Interviewer: The target is a DUF1905 domain-containing protein, with this sequence: MAGTRFEFEAELWRWEARTDSWVFAALPEDVSDEIAELPLPPAGFGSVKVEVTLGAQRWSTSVFPDAQRKTFVVPIKAAVRRAEGVDVGDRVTIGVETLL

The starting design is an 82-residue helical minibinder: SKFEQMYERKKEDFLKLSPKEQEQELDKQIKKYTKVAKEAKKSGDDDSLKIAKEAASQYTLFYESVGNKKLADRAKKLFESL

Predicted starting complex, target first:
């Protein structure tokens, strides 16, 4: 069947890895739990392909498990942030649709 | 939480694999994210390149958490090569 769509508000934050930094939004715990129950492939480490919406923007990416946050996180690419006029520290409404 | 249960199941499923199968699984991920990074660099898709680097970092942490330093070192090497 078609995938499940979730909609939530989240704050944009900068994840600073040891070499690079990225901007992410954390999915709420309840949304993360629902995604974790999906029939995921047994191999791999739990990333899930999604289509994301933010304002007028729609793009494909993956959500990744973040063990420290105990949630999935979704990258918000720079082109989307520029087009929507949002940045780190802003709260935004994000739609996530799983592809299964 | 259901998220934590999912993450622990992934660790348990991985540990059921033989050492050879564990290495083969990492090899698949290396091929996948090397290809993603190569295509992202060709097209100037900075976001896909960052995703591949994040995945490599998460694999490094995962292998460290299960006590497999050899595979953690290989995942870290992938991250540094992207």
């Amino acid at each position: 069947m078609a995938g499940t769509r979730f909609e939530f508000e989240a704050e944009l934050w900068r994840w600073e890895a040891r070499t690079d930094s990225w901007v992410f939004a954390a999915l709420p715990e309840d949304v993360s739990d629902e995604i974790a129950e999906l029939p995921l492939p047994p191999a791999g480490f739990g990333s899930v392909k999604v289509e994301v919406t933010l304002g007028a923007q729609r793009w494909s990416t993956s959500v990744f498990p973040d063990a420290q946050r105990k949630t999935f996180v979704v990258p918000i690419k720079a082109a989307v942030r520029r087009a929507e006029g949002v940045d780190v520290g802003d709260r935004v409404t994000i739609g996530v649709e799983t592809l299964l | 939480s259901k998220f934590e249960q999912m993450y622990e199941r992934k660790k348990e499923d991985f540990l059921k694999l033989s050492p050879k199968e564990q290495e083969q699984e990492l090899d698949k991920q290396i091929k996948k994210y090397t290809k993603v990074a190569k295509e992202a660099k060709k097209s100037g898709d900075d976001d896909s390149l960052k995703i591949a680097k994040e995945a490599a970092s998460q694999y490094t942490l995962f292998y460290e958490s299960v006590g497999n330093k050899k595979l953690a070192d290989r995942a870290k090497k992938l991250f540094e090569s992207l």

Where does it sit?

Designer: Across target strands bearing the aromatic residues W15, W22, F24, F64 and F72, along with neighboring loops and a helix carrying acidic D33 and E37. Every structure and binding effect here is computed by a predictive model, not measured. Each step is compared with the working design, the best so far, and only improvements carry forward.

Interviewer: What do R9Y and D47L together do to the strength of the complex?

Designer: They are predicted to weaken it. Binder R9, in helix 1, has no steady target contact, while D47, in helix 3, touches target K77. The variant cannot be placed reliably, so neither change can be singled out.

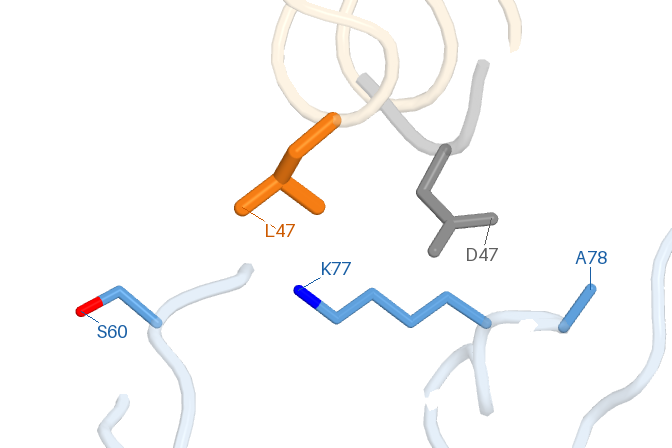
D47L near target S60, K77 and A78, with the old side chain gray, the new one orange and target residues blue. These views use one predicted model apiece and draw its polar contacts as dashes; the text counts only contacts that most of the models share.

Interviewer: Suppose someone swaps in E54F. Is that an upgrade?

Designer: Yes, a predicted upgrade, and it is kept. This helix 3 glutamate lies against target W22 and F24; phenylalanine meets W15, F24 and F64. A nonpolar ring probably suits that aromatic patch better than a charge does.

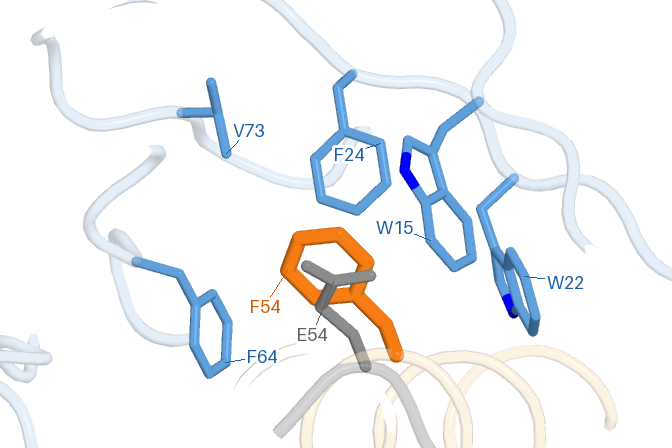
E54F among target W15, W22, F24, F64 and V73.

Interviewer: Is E80Q expected to increase affinity?

Designer: No, little difference is expected. In helix 4, a salt bridge to target R18 gives way to a hydrogen bond from the binder's backbone, perhaps an even trade.

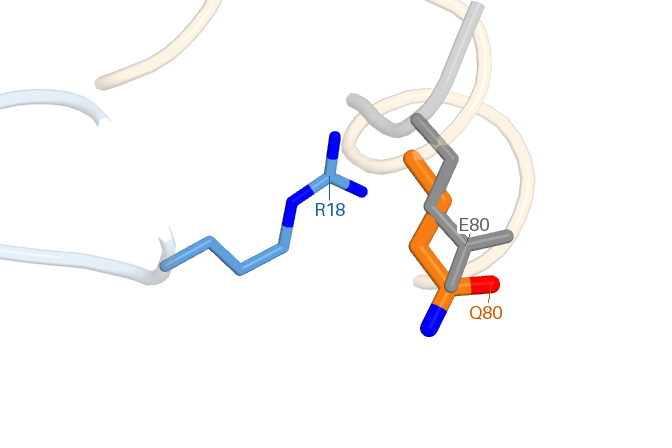
E80Q beside target R18.

Interviewer: What is the net effect of F3R?

Designer: A net loss in predicted binding. The helix 1 phenylalanine nestles against target P65, D66, K70, T71 and F72. Arginine adds hydrogen bonds and a salt bridge to target D33, but leaves P65, D66 and F72. The polar links apparently cannot replace the ring's fit.

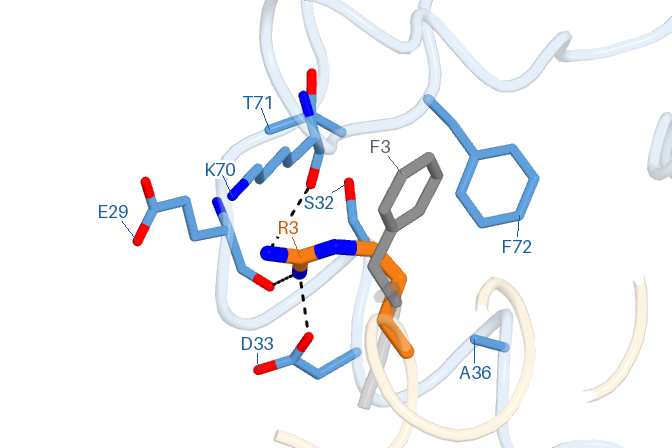
F3R with target E29, D33, K70 and F72.

Interviewer: What does F3Q do to the complex?

Designer: It weakens it greatly, in the model. Glutamine still touches target T71 and F72 but gives up P65, D66 and K70, and nearby binder M6 loses contacts too. Again, this spot seems to favor a bulky nonpolar group.

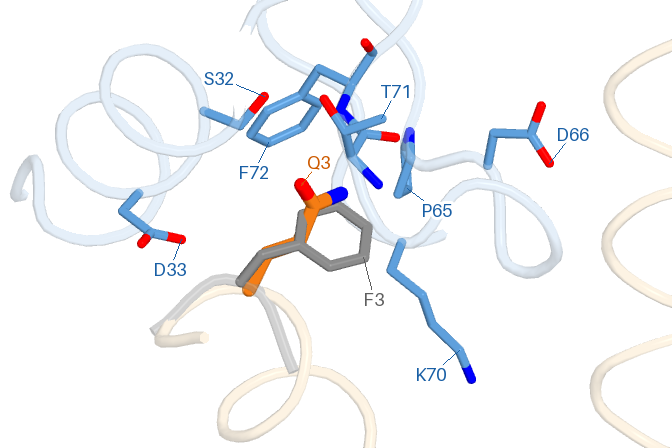
F3Q with target P65, D66, K70, T71 and F72.

Interviewer: Would K50G be an upgrade?

Designer: Yes, a large predicted upgrade, and it joins the working design. The helix 3 lysine leans on target W22, whereas glycine only grazes W15 and W22. Binder D46 now hydrogen-bonds to that W22, so removing the long side chain may let the helix settle better.

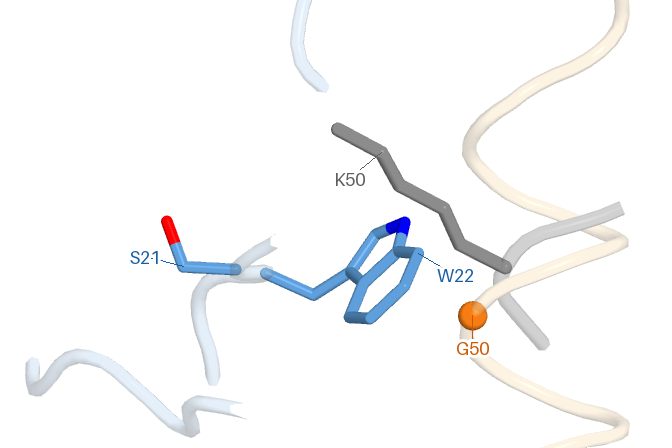
K50G beside target S21 and W22.

Interviewer: Should we expect I51L to raise affinity?

Designer: No, a large decrease is expected. From helix 3, both isomers touch target F64 and P75, so the contacts don't explain it. Isoleucine's branching may simply fit better.

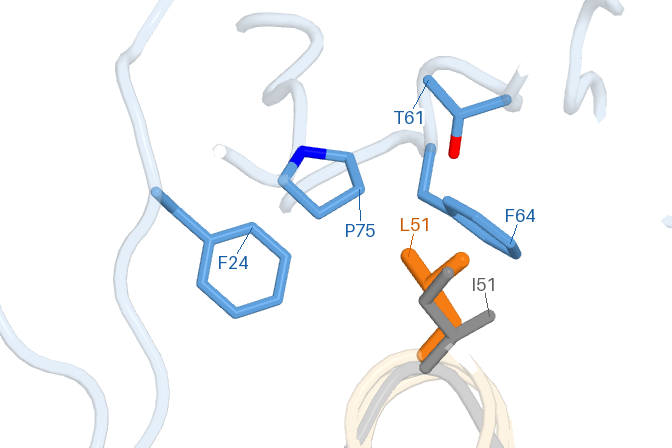
I51L near target F24, T61, F64 and P75.

Interviewer: What is the net effect of F54Q?

Designer: A large loss in computed binding. In the working design, the ring reaches target W15, F24, F64, D66 and V73. Glutamine retains only W15 and F24, probably leaving the hydrophobic patch poorly covered.

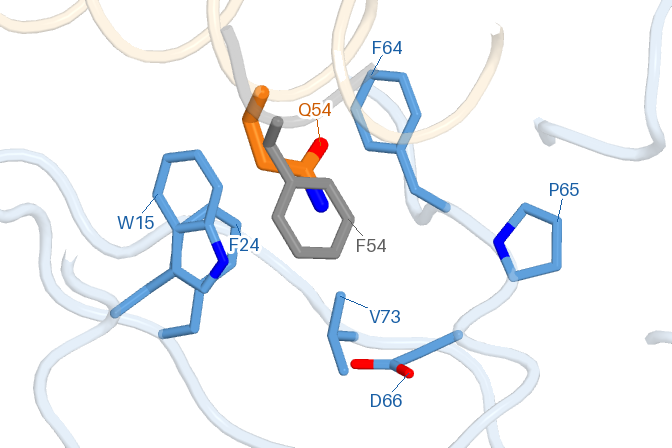
F54Q among target W15, F24, F64, D66 and V73.

Interviewer: How does K53F affect the strength of the complex?

Designer: It is predicted to weaken it. This helix 3 lysine lies along target W15 and W22, and phenylalanine adds R18. Meanwhile, binder M6 and K10 lose contacts with target L40 through P42, so the ring may shift the binder at helix 1's expense.

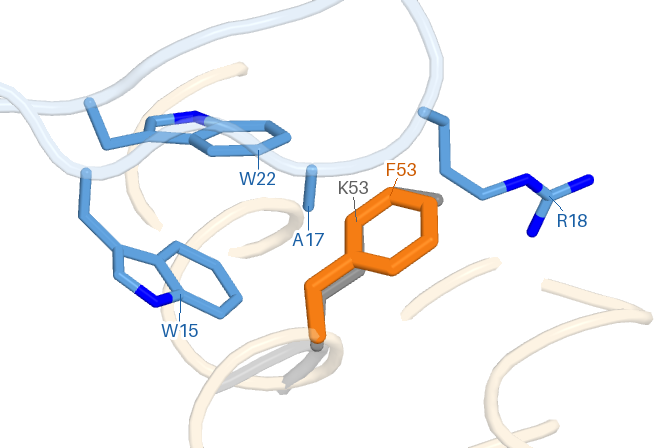
K53F with target W15, A17, R18 and W22.

Interviewer: Suppose F14I goes in. An upgrade?

Designer: More of a wash, by prediction. At this stage, neither side chain holds a steady target contact from this helix 1 position.

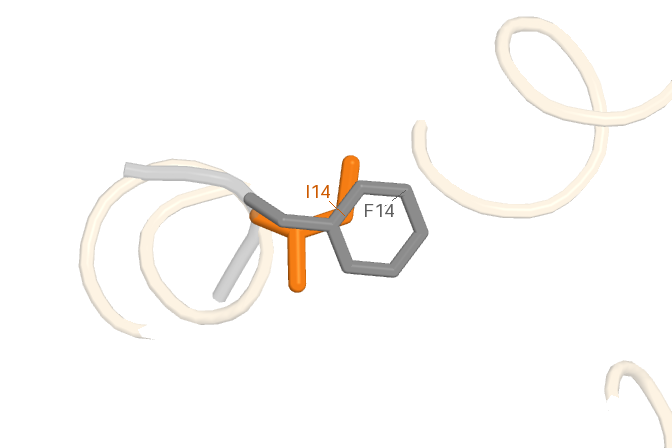
F14I, with no target residue close enough to draw.

Interviewer: Are K2L and D47R together expected to increase affinity?

Designer: No, a steep drop is expected. Leucine in helix 1 forfeits the salt bridge to target E37. Arginine gains contacts with target T61 and P75, but loses the hydrogen bond to A78's backbone and brings positive charge beside K77. Either change could be responsible.

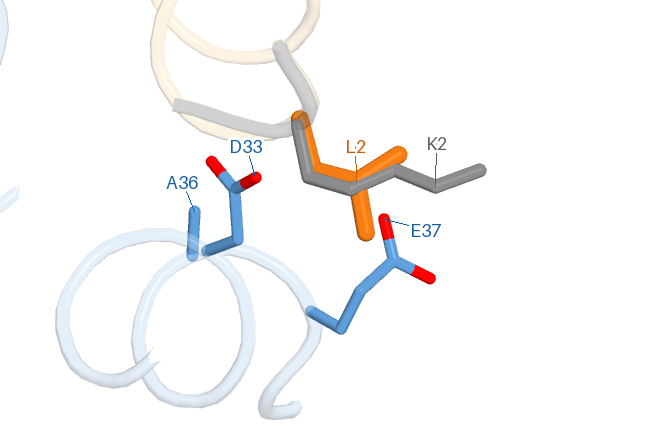
K2L beside target D33, A36 and E37.

Interviewer: On balance, what does F54M do?

Designer: It brings a large loss in predicted binding. Like glutamine, methionine keeps target W15 and F24 but misses F64, D66 and V73. Being nonpolar seems insufficient without the broad, flat ring.

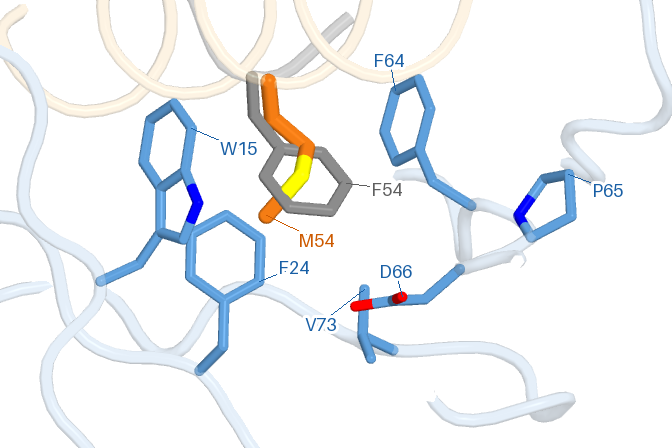
F54M among target W15, F24, F64, D66 and V73.

Interviewer: What does K53I do to binding strength?

Designer: Nothing notable in the model. Isoleucine touches target W15 and W22 just as lysine does. Binder F79 and L82 gain contacts with target R18, without evident benefit.

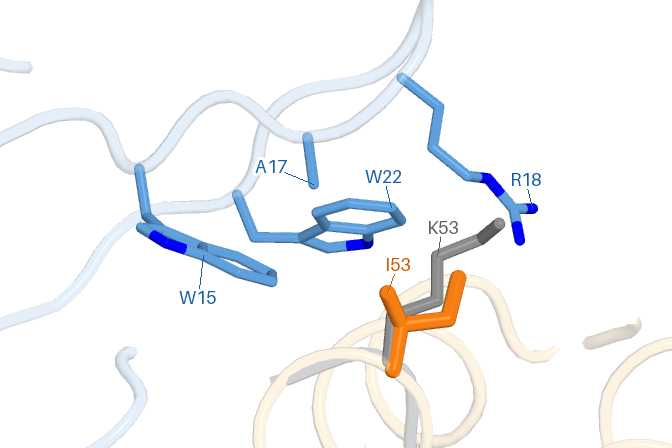
K53I with target W15, A17, R18 and W22.

Interviewer: Would swapping in F3N and F62V be an upgrade?

Designer: No, a major predicted downgrade. Asparagine hydrogen-bonds to target K70's backbone but loses the ring's packing, and binder E4 loses its salt bridge to that lysine. In helix 3, valine rests against target F45, which phenylalanine only brushes. The earlier steps make position 3 the likelier cause, though this pair doesn't isolate it.

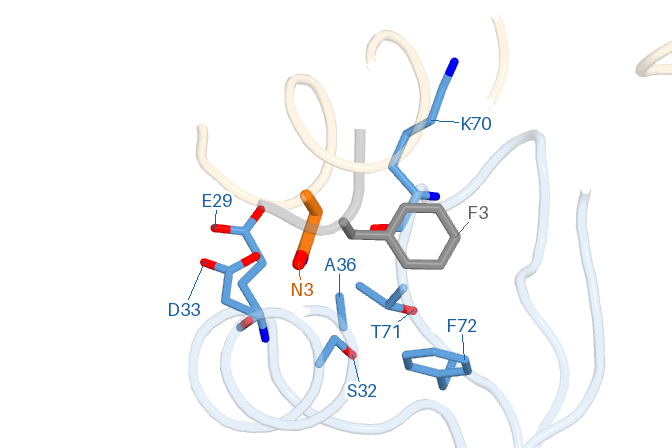
F3N near target D33, K70, T71 and F72.

Interviewer: Is M6V expected to improve affinity?

Designer: No, a decrease is expected. From helix 1, methionine reaches target A36, L40 and F72. Valine meets only A36, presumably because it is too short.

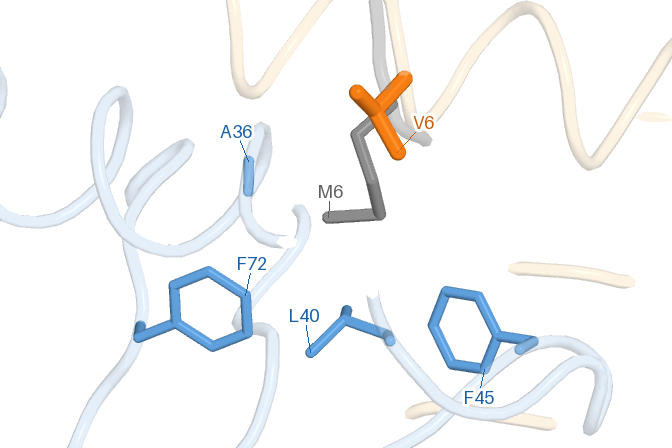
M6V with target A36, L40, F45 and F72.

Interviewer: What is the net effect of D47G with K53V?

Designer: A net gain in predicted binding, and both are kept. Glycine only skims target P75 and K77, while binder D46 takes over D47's contacts with target K77 and A78. Valine retains target W15 and W22 and adds R18. Helix 1 loses the same contacts as with K53F, so those losses alone cannot decide the outcome. Neither change can be credited separately.

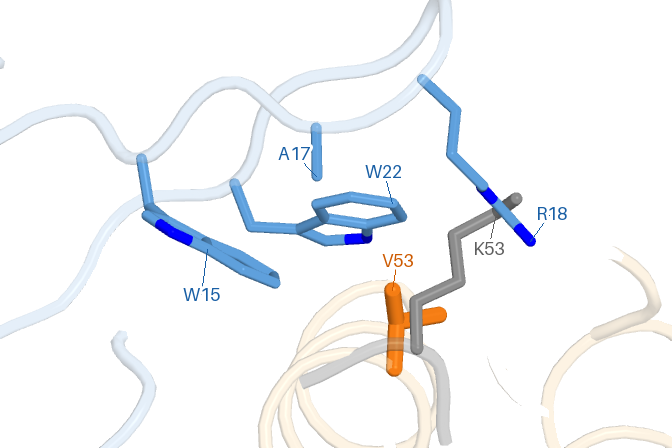
K53V with target W15, A17, R18 and W22.

Interviewer: What do Y7M and G47A do to the complex?

Designer: Nothing notable is predicted. In helix 1, methionine trades tyrosine's contacts with target F45 and A67 for P65, while alanine sits more fully against target P75 and K77. The effects may be small or may cancel.

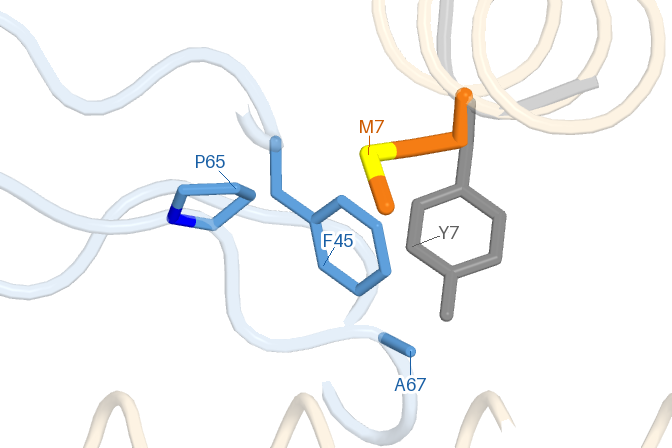
Y7M near target F45, P65 and A67.

Interviewer: Suppose someone swaps in A55D. Is that an upgrade?

Designer: No, a large predicted downgrade. Both residues touch target F64 from helix 3, but aspartate probably pays heavily for burying its charge against that ring. Binder D46 also loses its hold on target K77 and A78.

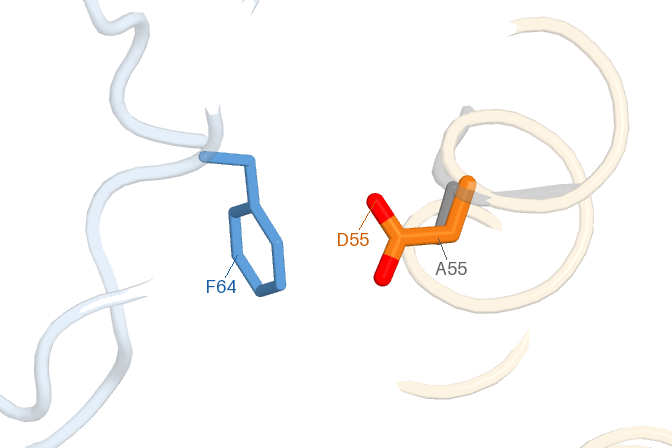
A55D beside target F64.

Interviewer: Which design ranks highest overall?

Designer: The one carrying D47G, K50G, K53V and E54F. It is predicted to bind far better than the start, with a confidently modelled interface. Its sequence is: SKFEQMYERKKEDFLKLSPKEQEQELDKQIKKYTKVAKEAKKSGDDGSLGIAVFAASQYTLFYESVGNKKLADRAKKLFESL

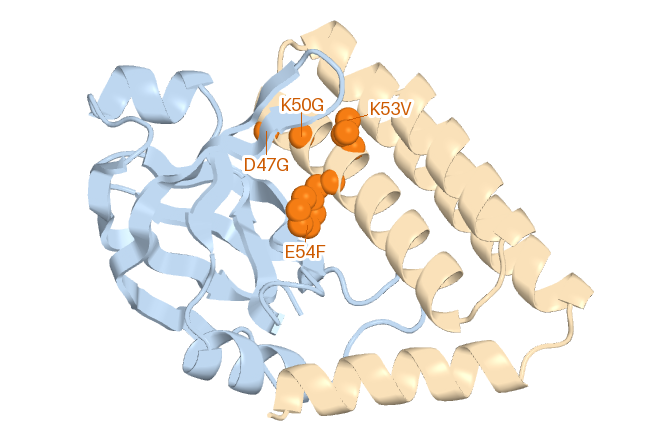
The whole final complex, with the target pale blue, the binder pale orange and side chains that differ from the start as orange spheres.

Interviewer: So what does this target want from a binder?

Designer: The predictions favor close nonpolar fit from helices 1 and 3. In binder helix 3, that means phenylalanine at 54 over the target's aromatic strands, with isoleucine at 51 and alanine at 55 against target F64. They also favor glycine at binder position 50, beside target W22, and the pairing of glycine at binder position 47 with valine at 53.

In helix 1, they favor phenylalanine at 3 and a long nonpolar side chain at 6, both reaching target F72. The best design also retains salt bridges from binder K2 and E4 to target E37 and K70, though their separate value is untested.

The things to avoid are polar or charged residues at binder positions 3, 54 and 55, a shortened side chain at 6 and a bulky ring at 53. Even nonpolar substitutes, such as leucine at 51 or methionine at 54, are predicted to cost a great deal, so shape appears to matter alongside hydrophobicity.